Minibinder design against orotate phosphoribosyltransferase

The target is orotate phosphoribosyltransferase from Synergistota.

Target sequence: MIENQEELRRRLEESGALQQGHFALSSGLHSGYYMQCALFLRFPGNASFAGKLLADSVRVLKPDFIVSPALGGLIVGHEVARHLCVPFIFCERREGLMQLKRFPHPDSGRFVVVEDVITTGGSSLETARVILSKGKVFWAATACIVDRSDGNACLPEPLISLWNVSFPNYSPEDCPYCKQGIPLTRPGSRNS

Starting binder sequence: MSLVEQWEKAAERYPLDELAKRVEVAAEIYAENLAGGDPRNIKLSRQYLESQIRALRRKIAAQ

A model of the two together, with the target as the first chain:
């Protein structure tokens, strides 16, 4: 457990998916950390590593299929499904509404929602509700690589994660990194 | 809090009719793990089933 978490963190840092520094978030708050799991998941070895660990964690629940919200959950969700040898489907947001657009609606079965990162659990809940809207289906679990919810995810079941982490956010006037003079970066934006 | 305790606490939040369905599914999961023969998964799926049953019993008693 701890050994796998340390290896996960190393891979997240090596890929650039987890960065330490001084970041301006879109909320206007400051953080000492930036996380973008897509950078980790673009490497198939990392996707396989995370997918296997998550699959092993949910295997006991005997899921019949895996569901992820696009786009963040696509790679890891498919890797979990591959390791379990079950189908993978995904929901996507269209005009603000989570929808199952490309797949026939499941008639039955136990499913697990898989995401890369969970902050509030809202996307997971919306995805599960789409699947639960008809048929004889059962939401067996929600799983993610990184849980950033601080125990506050709005999910009916315990969240299964490989890493539970909290990154403090600060107002600019209370930011310790501003006080230390560390240059501010805006991740994901051009020229800054 | 252990995973089994977390399962039980979450289960208690469901309405009685949904919790009864959840016990049925948990029993199916347990039976499938028995057939699979992996002792760790047999034990864990049994604990899952037991957590749902305890939640159901408490919800019935609270009626």
């Amino acid at each position: 457990m701890i050994e796998n978490q340390e290896e996960l963190r190393r891979r997240l840092e090596e890929s650039g998916a987890l960065q330490q520094g001084h970041f301006a978030l879109s909320s206007g708050l400051h953080s000492g950390y930036y996380m973008q799991c897509a950078l980790f998941l673009r490497f198939p070895g990392n996707a396989s590593f995370a997918g296997k660990l998550l699959a092993d964690s949910v295997r006991v629940l005997k899921p019949d299929f895996i569901v992820s919200p696009a786009l963040g959950g696509l790679i890891v969700g498919h890797e979990v499904a591959r390791h379990l040898c079950v189908p993978f489907i995904f929901c996507e947001r269209r005009e603000g509404l989570m929808q199952l657009k490309r797949f026939p609606h499941p008639d039955s079965g136990r499913f697990v929602v898989v995401e890369d990162v969970i902050t509030t659990g809202g996307s997971s809940l919306e995805t599960a509700r789409v699947i639960l809207s008809k048929g004889k289906v059962f939401w067996a679990a929600t799983a993610c690589i990184v849980d950033r919810s601080d125990g506050n995810a709005c999910l009916p079941e315990p969240l299964i994660s490989l890493w539970n982490v909290s990154f403090p956010n600060y107002s600019p006037e209370d930011c310790p990194y501003c006080k230390q003079g560390i240059p501010l970066t805006r991740p994901g934006s051009r020229n800054s | 809090m252990s995973l089994v305790e977390q399962w039980e606490k979450a289960a208690e939040r469901y309405p009685l009719d949904e919790l009864a369905k959840r016990v049925e599914v948990a029993a199916e999961i347990y039976a499938e793990n028995l057939a699979g023969g992996d002792p760790r998964n047999i034990k864990l799926s049994r604990q899952y089933l037991e957590s749902q049953i305890r939640a159901l019993r408490r919800k019935i008693a609270a009626q």

All structures and effects on binding described here are computed predictions, not measurements.

1. Ala10 to Leu, Ile29 to Tyr and Asn41 to Trp in the starting binder: a far worse predicted binder, with no reliable pose. Originally, Ile29 in helix 2 packs against the target's Leu61 and Arg110, Asn41 in helix 3 rests on its Val60, and Ala10 in helix 1 grazes its Pro156 to Pro158 loop. Every new side chain is bulkier, so crowding is plausible, though no single swap can be blamed.

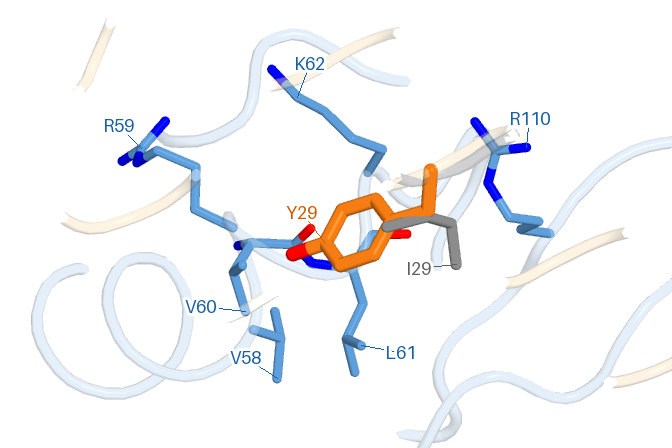
Ile29 to Tyr, laid onto the earlier pose near the target's Leu61 and Arg110, with the old side chain gray, the new one orange and target residues blue. In every panel, a dashed line is a polar contact in that particular model; the description keeps to bonds found in a majority of the models.

2. Introduced alone into the starting design, Asn33 to Asp produces a large loss in predicted binding and leaves no dependable pose. Asn33, in helix 2, hydrogen-bonds to the backbone of the target's Val60 and packs against its Lys62. Aspartate has nearly the same shape but lacks the amide NH2, suggesting that this position must donate a hydrogen bond to a backbone carbonyl.

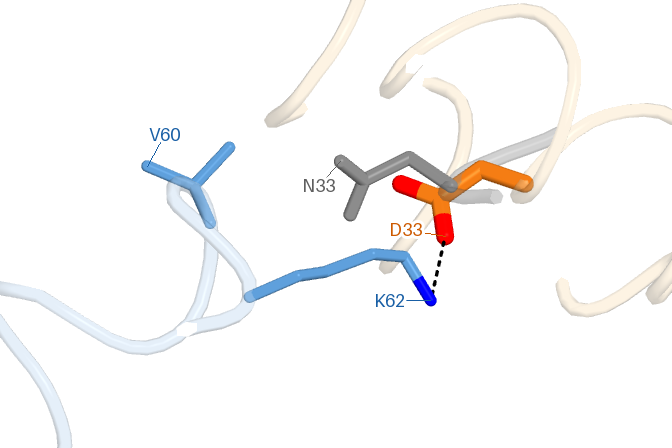
Asn33 to Asp beside the target's Val60 and Lys62.

3. With Arg13 to Glu, Val25 to Gly and Asn33 to Asp in place, the binder is predicted to bind far worse, with no settled pose. Glycine removes the helix 2 side chain that lay against the target's Arg110 and Phe138, while Arg13 only brushed its Leu155 and Pro156. Asp33 is damaging enough alone, so the other swaps cannot be judged.

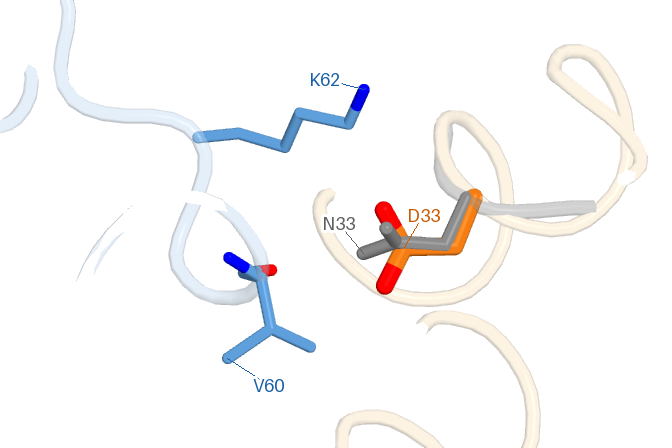
Asn33 to Asp, laid onto the earlier pose beside the target's Val60 and Lys62.

4. Gln6 to Asn, Asn41 to Met and Leu44 to Pro: essentially no change in predicted binding. Met41 lies against the target's Arg59 as well as Val60, but Pro44 keeps little of leucine's contact with Val60, and Asn6 lets go of the target's Pro158. The binder's Glu28 also loses its salt bridge to the target's Arg110. Gains and losses may cancel, and the starting design is kept.

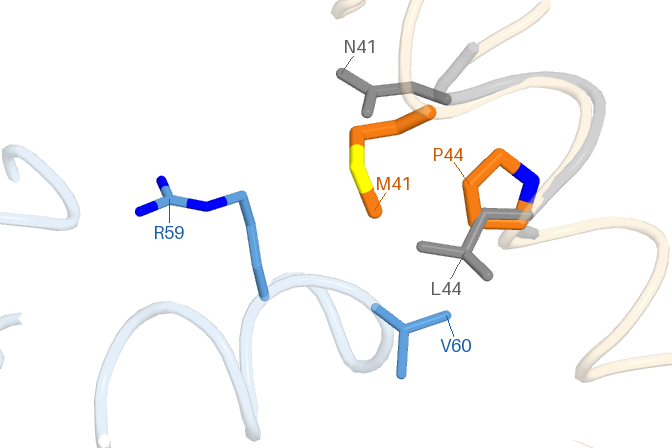
Asn41 to Met and Leu44 to Pro near the target's Arg59 and Val60, with the old binder laid onto the new pose.

5. Introduced together, Arg13 to Glu and Asn33 to Asp produce a steep drop in predicted binding, and the pose becomes uncertain. Val25 is intact this time, yet the result matches variant 3. Losing the hydrogen bond from Asn33 to the target's Val60 is probably sufficient.

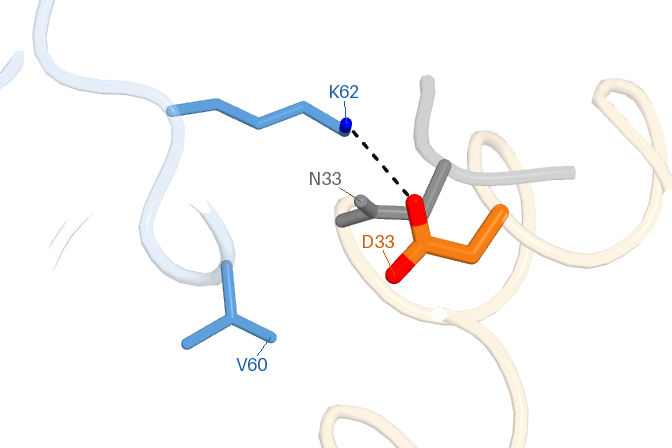
Asn33 to Asp with the target's Val60 and Lys62.

6. With Leu3 to Gln in helix 1 and Ala20 to Pro in helix 2, the binder is predicted to bind better. Neither position touches the target consistently, before or after. The binder's Tyr14 gains packing against the target's Glu157, but the contacts do not really explain the improvement. Both swaps carry forward in the best design so far.

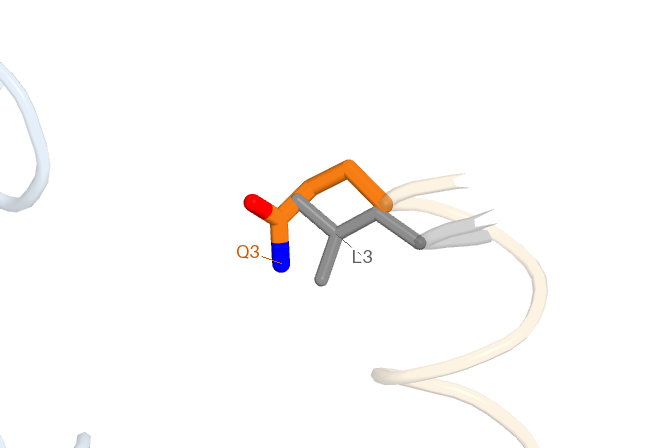
Leu3 to Gln, with no target residue close enough to be drawn.

7. Trp7 to Phe: a worse predicted binder. The smaller ring in helix 1 keeps tryptophan's contact with the target's Pro158 and adds its Leu61, while the binder's Gln3 gains a hydrogen bond to the backbone of the target's Ser57. These contacts look favorable and do not account for the loss. Trp7 stays.

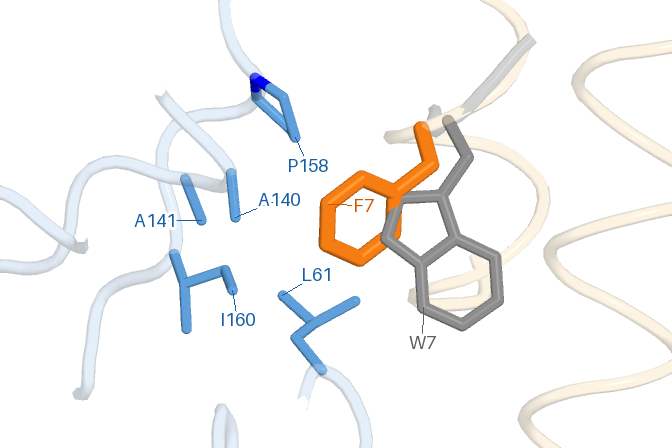
Trp7 to Phe near the target's Leu61, Pro158 and Ile160.

8. In the best design so far, Arg22 to Glu and Ser45 to Gln produce a large predicted loss, with no trustworthy pose. Arg22, in helix 2, lies against the target's Phe138 and forms a salt bridge with its Glu157, whereas Ser45 only skims its Val60. Putting an acid opposite Glu157 is the likelier cause, although this pair does not isolate it.

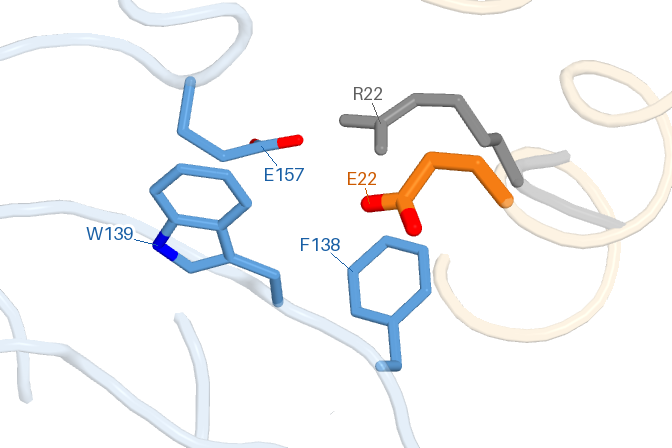
Arg22 to Glu, laid onto the earlier pose near the target's Phe138 and Glu157.

9. With Glu28 to Pro, Ile29 to Leu and Leu44 to Gln in place, the binder is expected to bind far worse, and no clear pose emerges. Glu28 paired with the target's Arg110, Ile29 covered its Leu61 and Arg110, and Leu44 scarcely reached its Val60. Variant 4 lost the same salt bridge without net harm, so proline bending helix 2, or leucine fitting poorly, seems a better explanation.

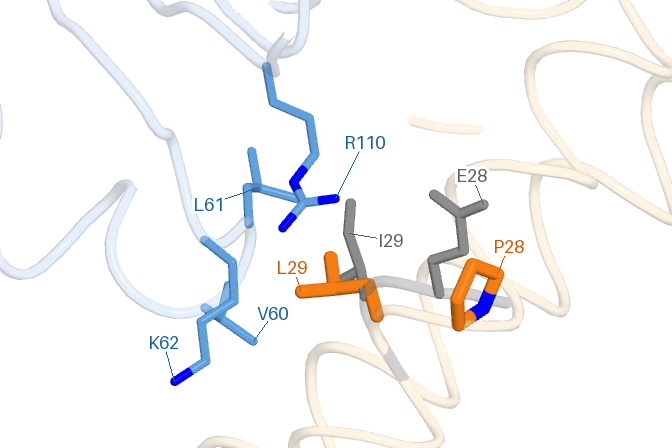
Ile29 to Leu and Glu28 to Pro, laid onto the earlier pose near the target's Leu61 and Arg110.

10. Tyr14 to Lys: a better predicted binder. From the loop after helix 1, tyrosine packed against the target's Pro156 and Glu157 and hydrogen-bonded to the latter. Lysine instead makes a salt bridge with Glu157 and a hydrogen bond to the Pro156 backbone. A flexible, positive side chain appears to suit this acidic spot, and Lys14 joins the best design so far.

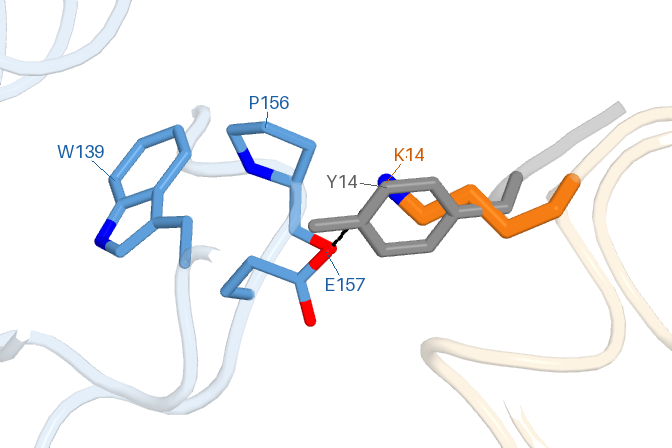
Tyr14 to Lys beside the target's Pro156 and Glu157.

11. Introduced into that design, Ala11 to Phe, Asn33 to Asp and Asn41 to Leu produce a large loss in predicted binding, with no convincing pose. Ala11 had no lasting target contact, while both asparagines met the target's Val60. Asp33 could again explain the whole result, so little is learned about the other swaps.

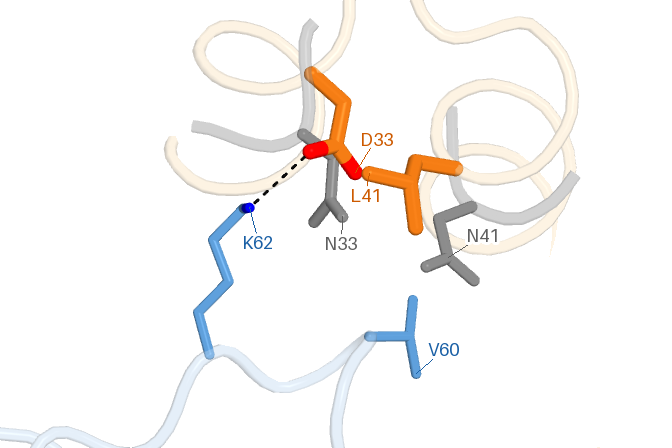
Asn33 to Asp and Asn41 to Leu near the target's Val60 and Lys62.

12. With Arg22 to Asp, Leu44 to Phe and Tyr48 to Arg, the binder is predicted to bind far worse. Asp22 still touches the target's Phe138, but now sets a negative charge beside its Glu157. In helix 3, Phe44 keeps contact with the target's Val60, while Arg48 leaves its Leu61 for Pro158. The binder's Lys14 also loses its backbone hydrogen bond. As in variant 8, charge repulsion probably contributes.

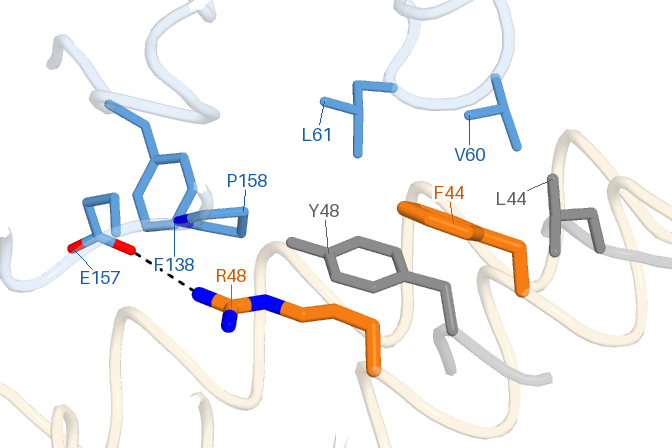
Tyr48 to Arg and Leu44 to Phe near the target's Val60, Leu61 and Pro158.

13. Trp7 to Phe, Lys21 to Tyr and Gln52 to Tyr: a better predicted binder. Phe7 covers the target's Leu61 and Pro158, as tryptophan did in the best design so far. Tyr21 and Tyr52 lightly touch the target's Phe138 and Glu157, respectively, from positions that had no stable contact. The binder's Gln3 gains contacts with the target's Ser57 backbone and Ile160, and Gln6 with its Pro158. Phe7 alone was unfavorable in variant 7, so its value may depend on the tyrosines or Lys14. All three swaps carry forward.

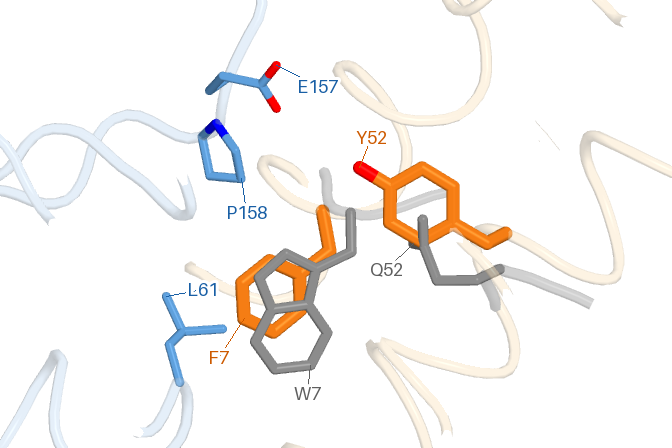
Trp7 to Phe and Gln52 to Tyr with the target's Leu61, Glu157 and Pro158.

14. Introduced into the best design so far, Gln3 to Arg produces no net change in predicted binding. Both residues hydrogen-bond to the backbone of the target's Ser57 and pack against its Ile160. A long side chain with a donor at its tip seems adequate, charged or not. Gln3 is retained.

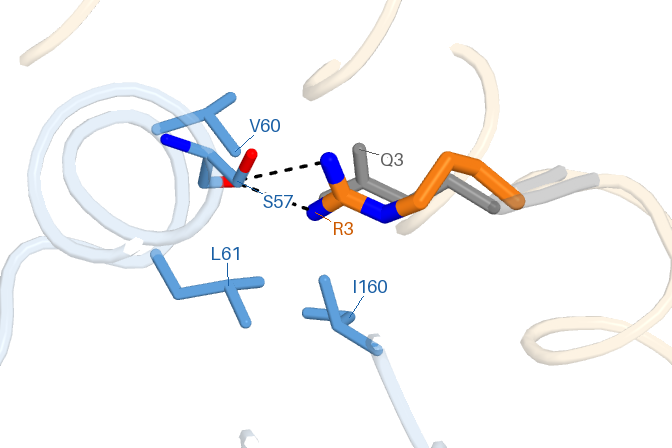
Gln3 to Arg near the target's Ser57 and Ile160.

15. With Gln3 to Tyr and Phe7 to Gly in place, the binder is expected to bind far worse. Tyr3 packs against the target's Leu61, Pro158 and Ile160 but gives up the hydrogen bond to its Ser57. Gly7 leaves Leu61 and hardly reaches Pro158, and the binder's Tyr48 also loses Leu61. Tyrosine apparently cannot replace the missing ring, and glycine may loosen helix 1.

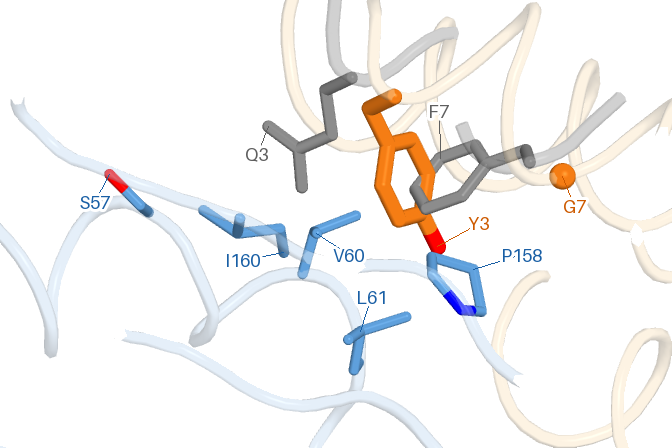
Gln3 to Tyr and Phe7 to Gly near the target's Ser57, Leu61, Pro158 and Ile160.

16. Pro20 to Leu and Glu32 to Arg: a far worse predicted binder, in a different pose. Position 20 stays clear of the target. Glu32, in helix 2, packed against the target's Lys62 and formed a salt bridge with its Arg110, whereas Arg32 merely grazes its Asp56. Repulsion from those basic residues probably drives the shift, though losing Pro20 may contribute.

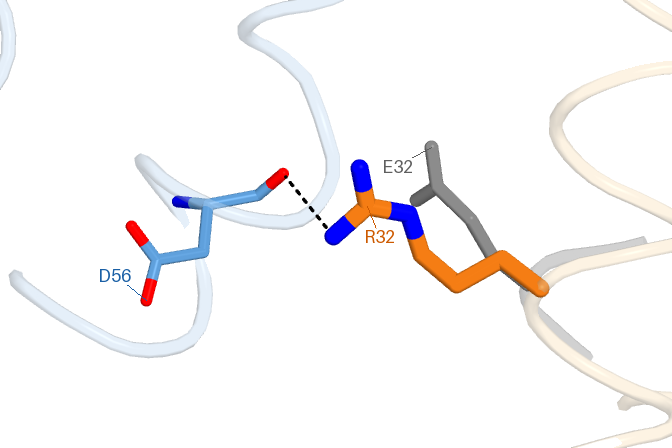
Glu32 to Arg near the target's Asp56, with the old binder laid onto the new pose.

17. Introduced together, Ile29 to Val and Asn33 to His produce a loss in predicted binding. Val29 still meets the target's Leu61 and Arg110, and His33 keeps the hydrogen bond to its Val60 backbone. Both now touch the target's Lys62, which the binder's Glu32 loses. Histidine can donate a hydrogen bond, which may be why the pose survives here but not with aspartate. The contacts leave the cause of the loss unclear.

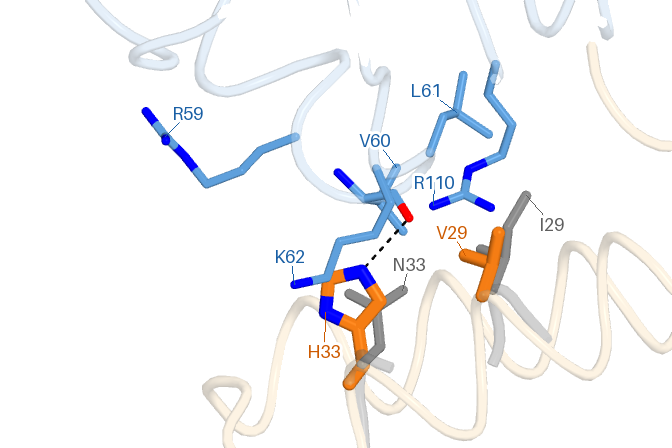
Ile29 to Val and Asn33 to His near the target's Val60, Leu61, Lys62 and Arg110.

18. With Lys14 to Tyr, the binder is predicted to bind far worse. Tyrosine recovers its packing and its hydrogen bond to the target's Glu157, but the salt bridge and the bond to the target's Pro156 backbone disappear. The binder's Phe7 also slips off the target's Leu61, and new contacts elsewhere do not compensate. This reversal of variant 10 supports a preference for positive charge here.

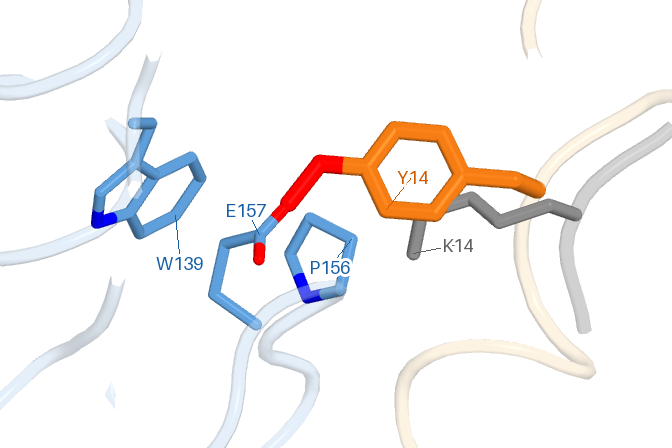
Lys14 to Tyr beside the target's Pro156 and Glu157.

The best design overall is variant 13, which carries Leu3 to Gln, Trp7 to Phe, Tyr14 to Lys, Ala20 to Pro, Lys21 to Tyr and Gln52 to Tyr. It is predicted to bind far better than the starting design, with a confidently modelled interface.

Final binder sequence: MSQVEQFEKAAERKPLDELPYRVEVAAEIYAENLAGGDPRNIKLSRQYLESYIRALRRKIAAQ

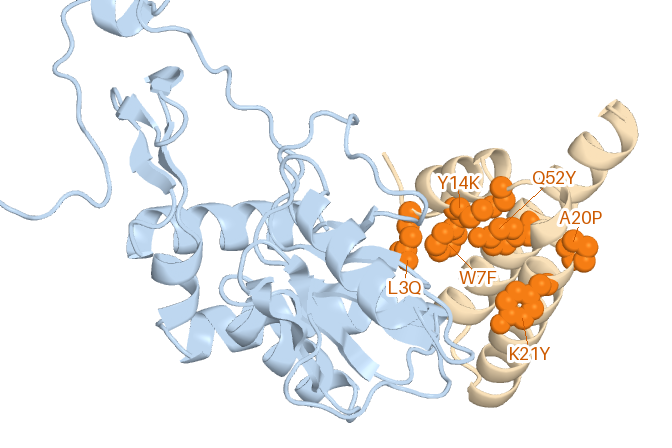
The whole final complex, with the target pale blue, the binder pale orange and side chains that differ from the start as orange spheres.

The predictions favor a binder that matches the target's charges and backbone. The clearest requirements, each shown by a single swap, are lysine over tyrosine at binder position 14, facing the target's Glu157, and asparagine over aspartate at position 33, facing its Val60 backbone. Combined swaps suggest keeping the binder's Arg22 opposite Glu157 and its Glu32 beside the target's Lys62 and Arg110. At binder position 3, glutamine and arginine reach the target's Ser57 backbone equally well.

The favored designs also cover the target's nonpolar surface, with an aromatic ring at binder position 7 over Leu61 and Pro158, the binder's Ile29 and Tyr48 on Leu61, and its Val25 on Phe138. The predictions argue against acids at binder positions 22 and 33 and, less directly, against a positive charge at 32, glycine at 7, proline at 28 and added bulk across positions 10, 29 and 41 together.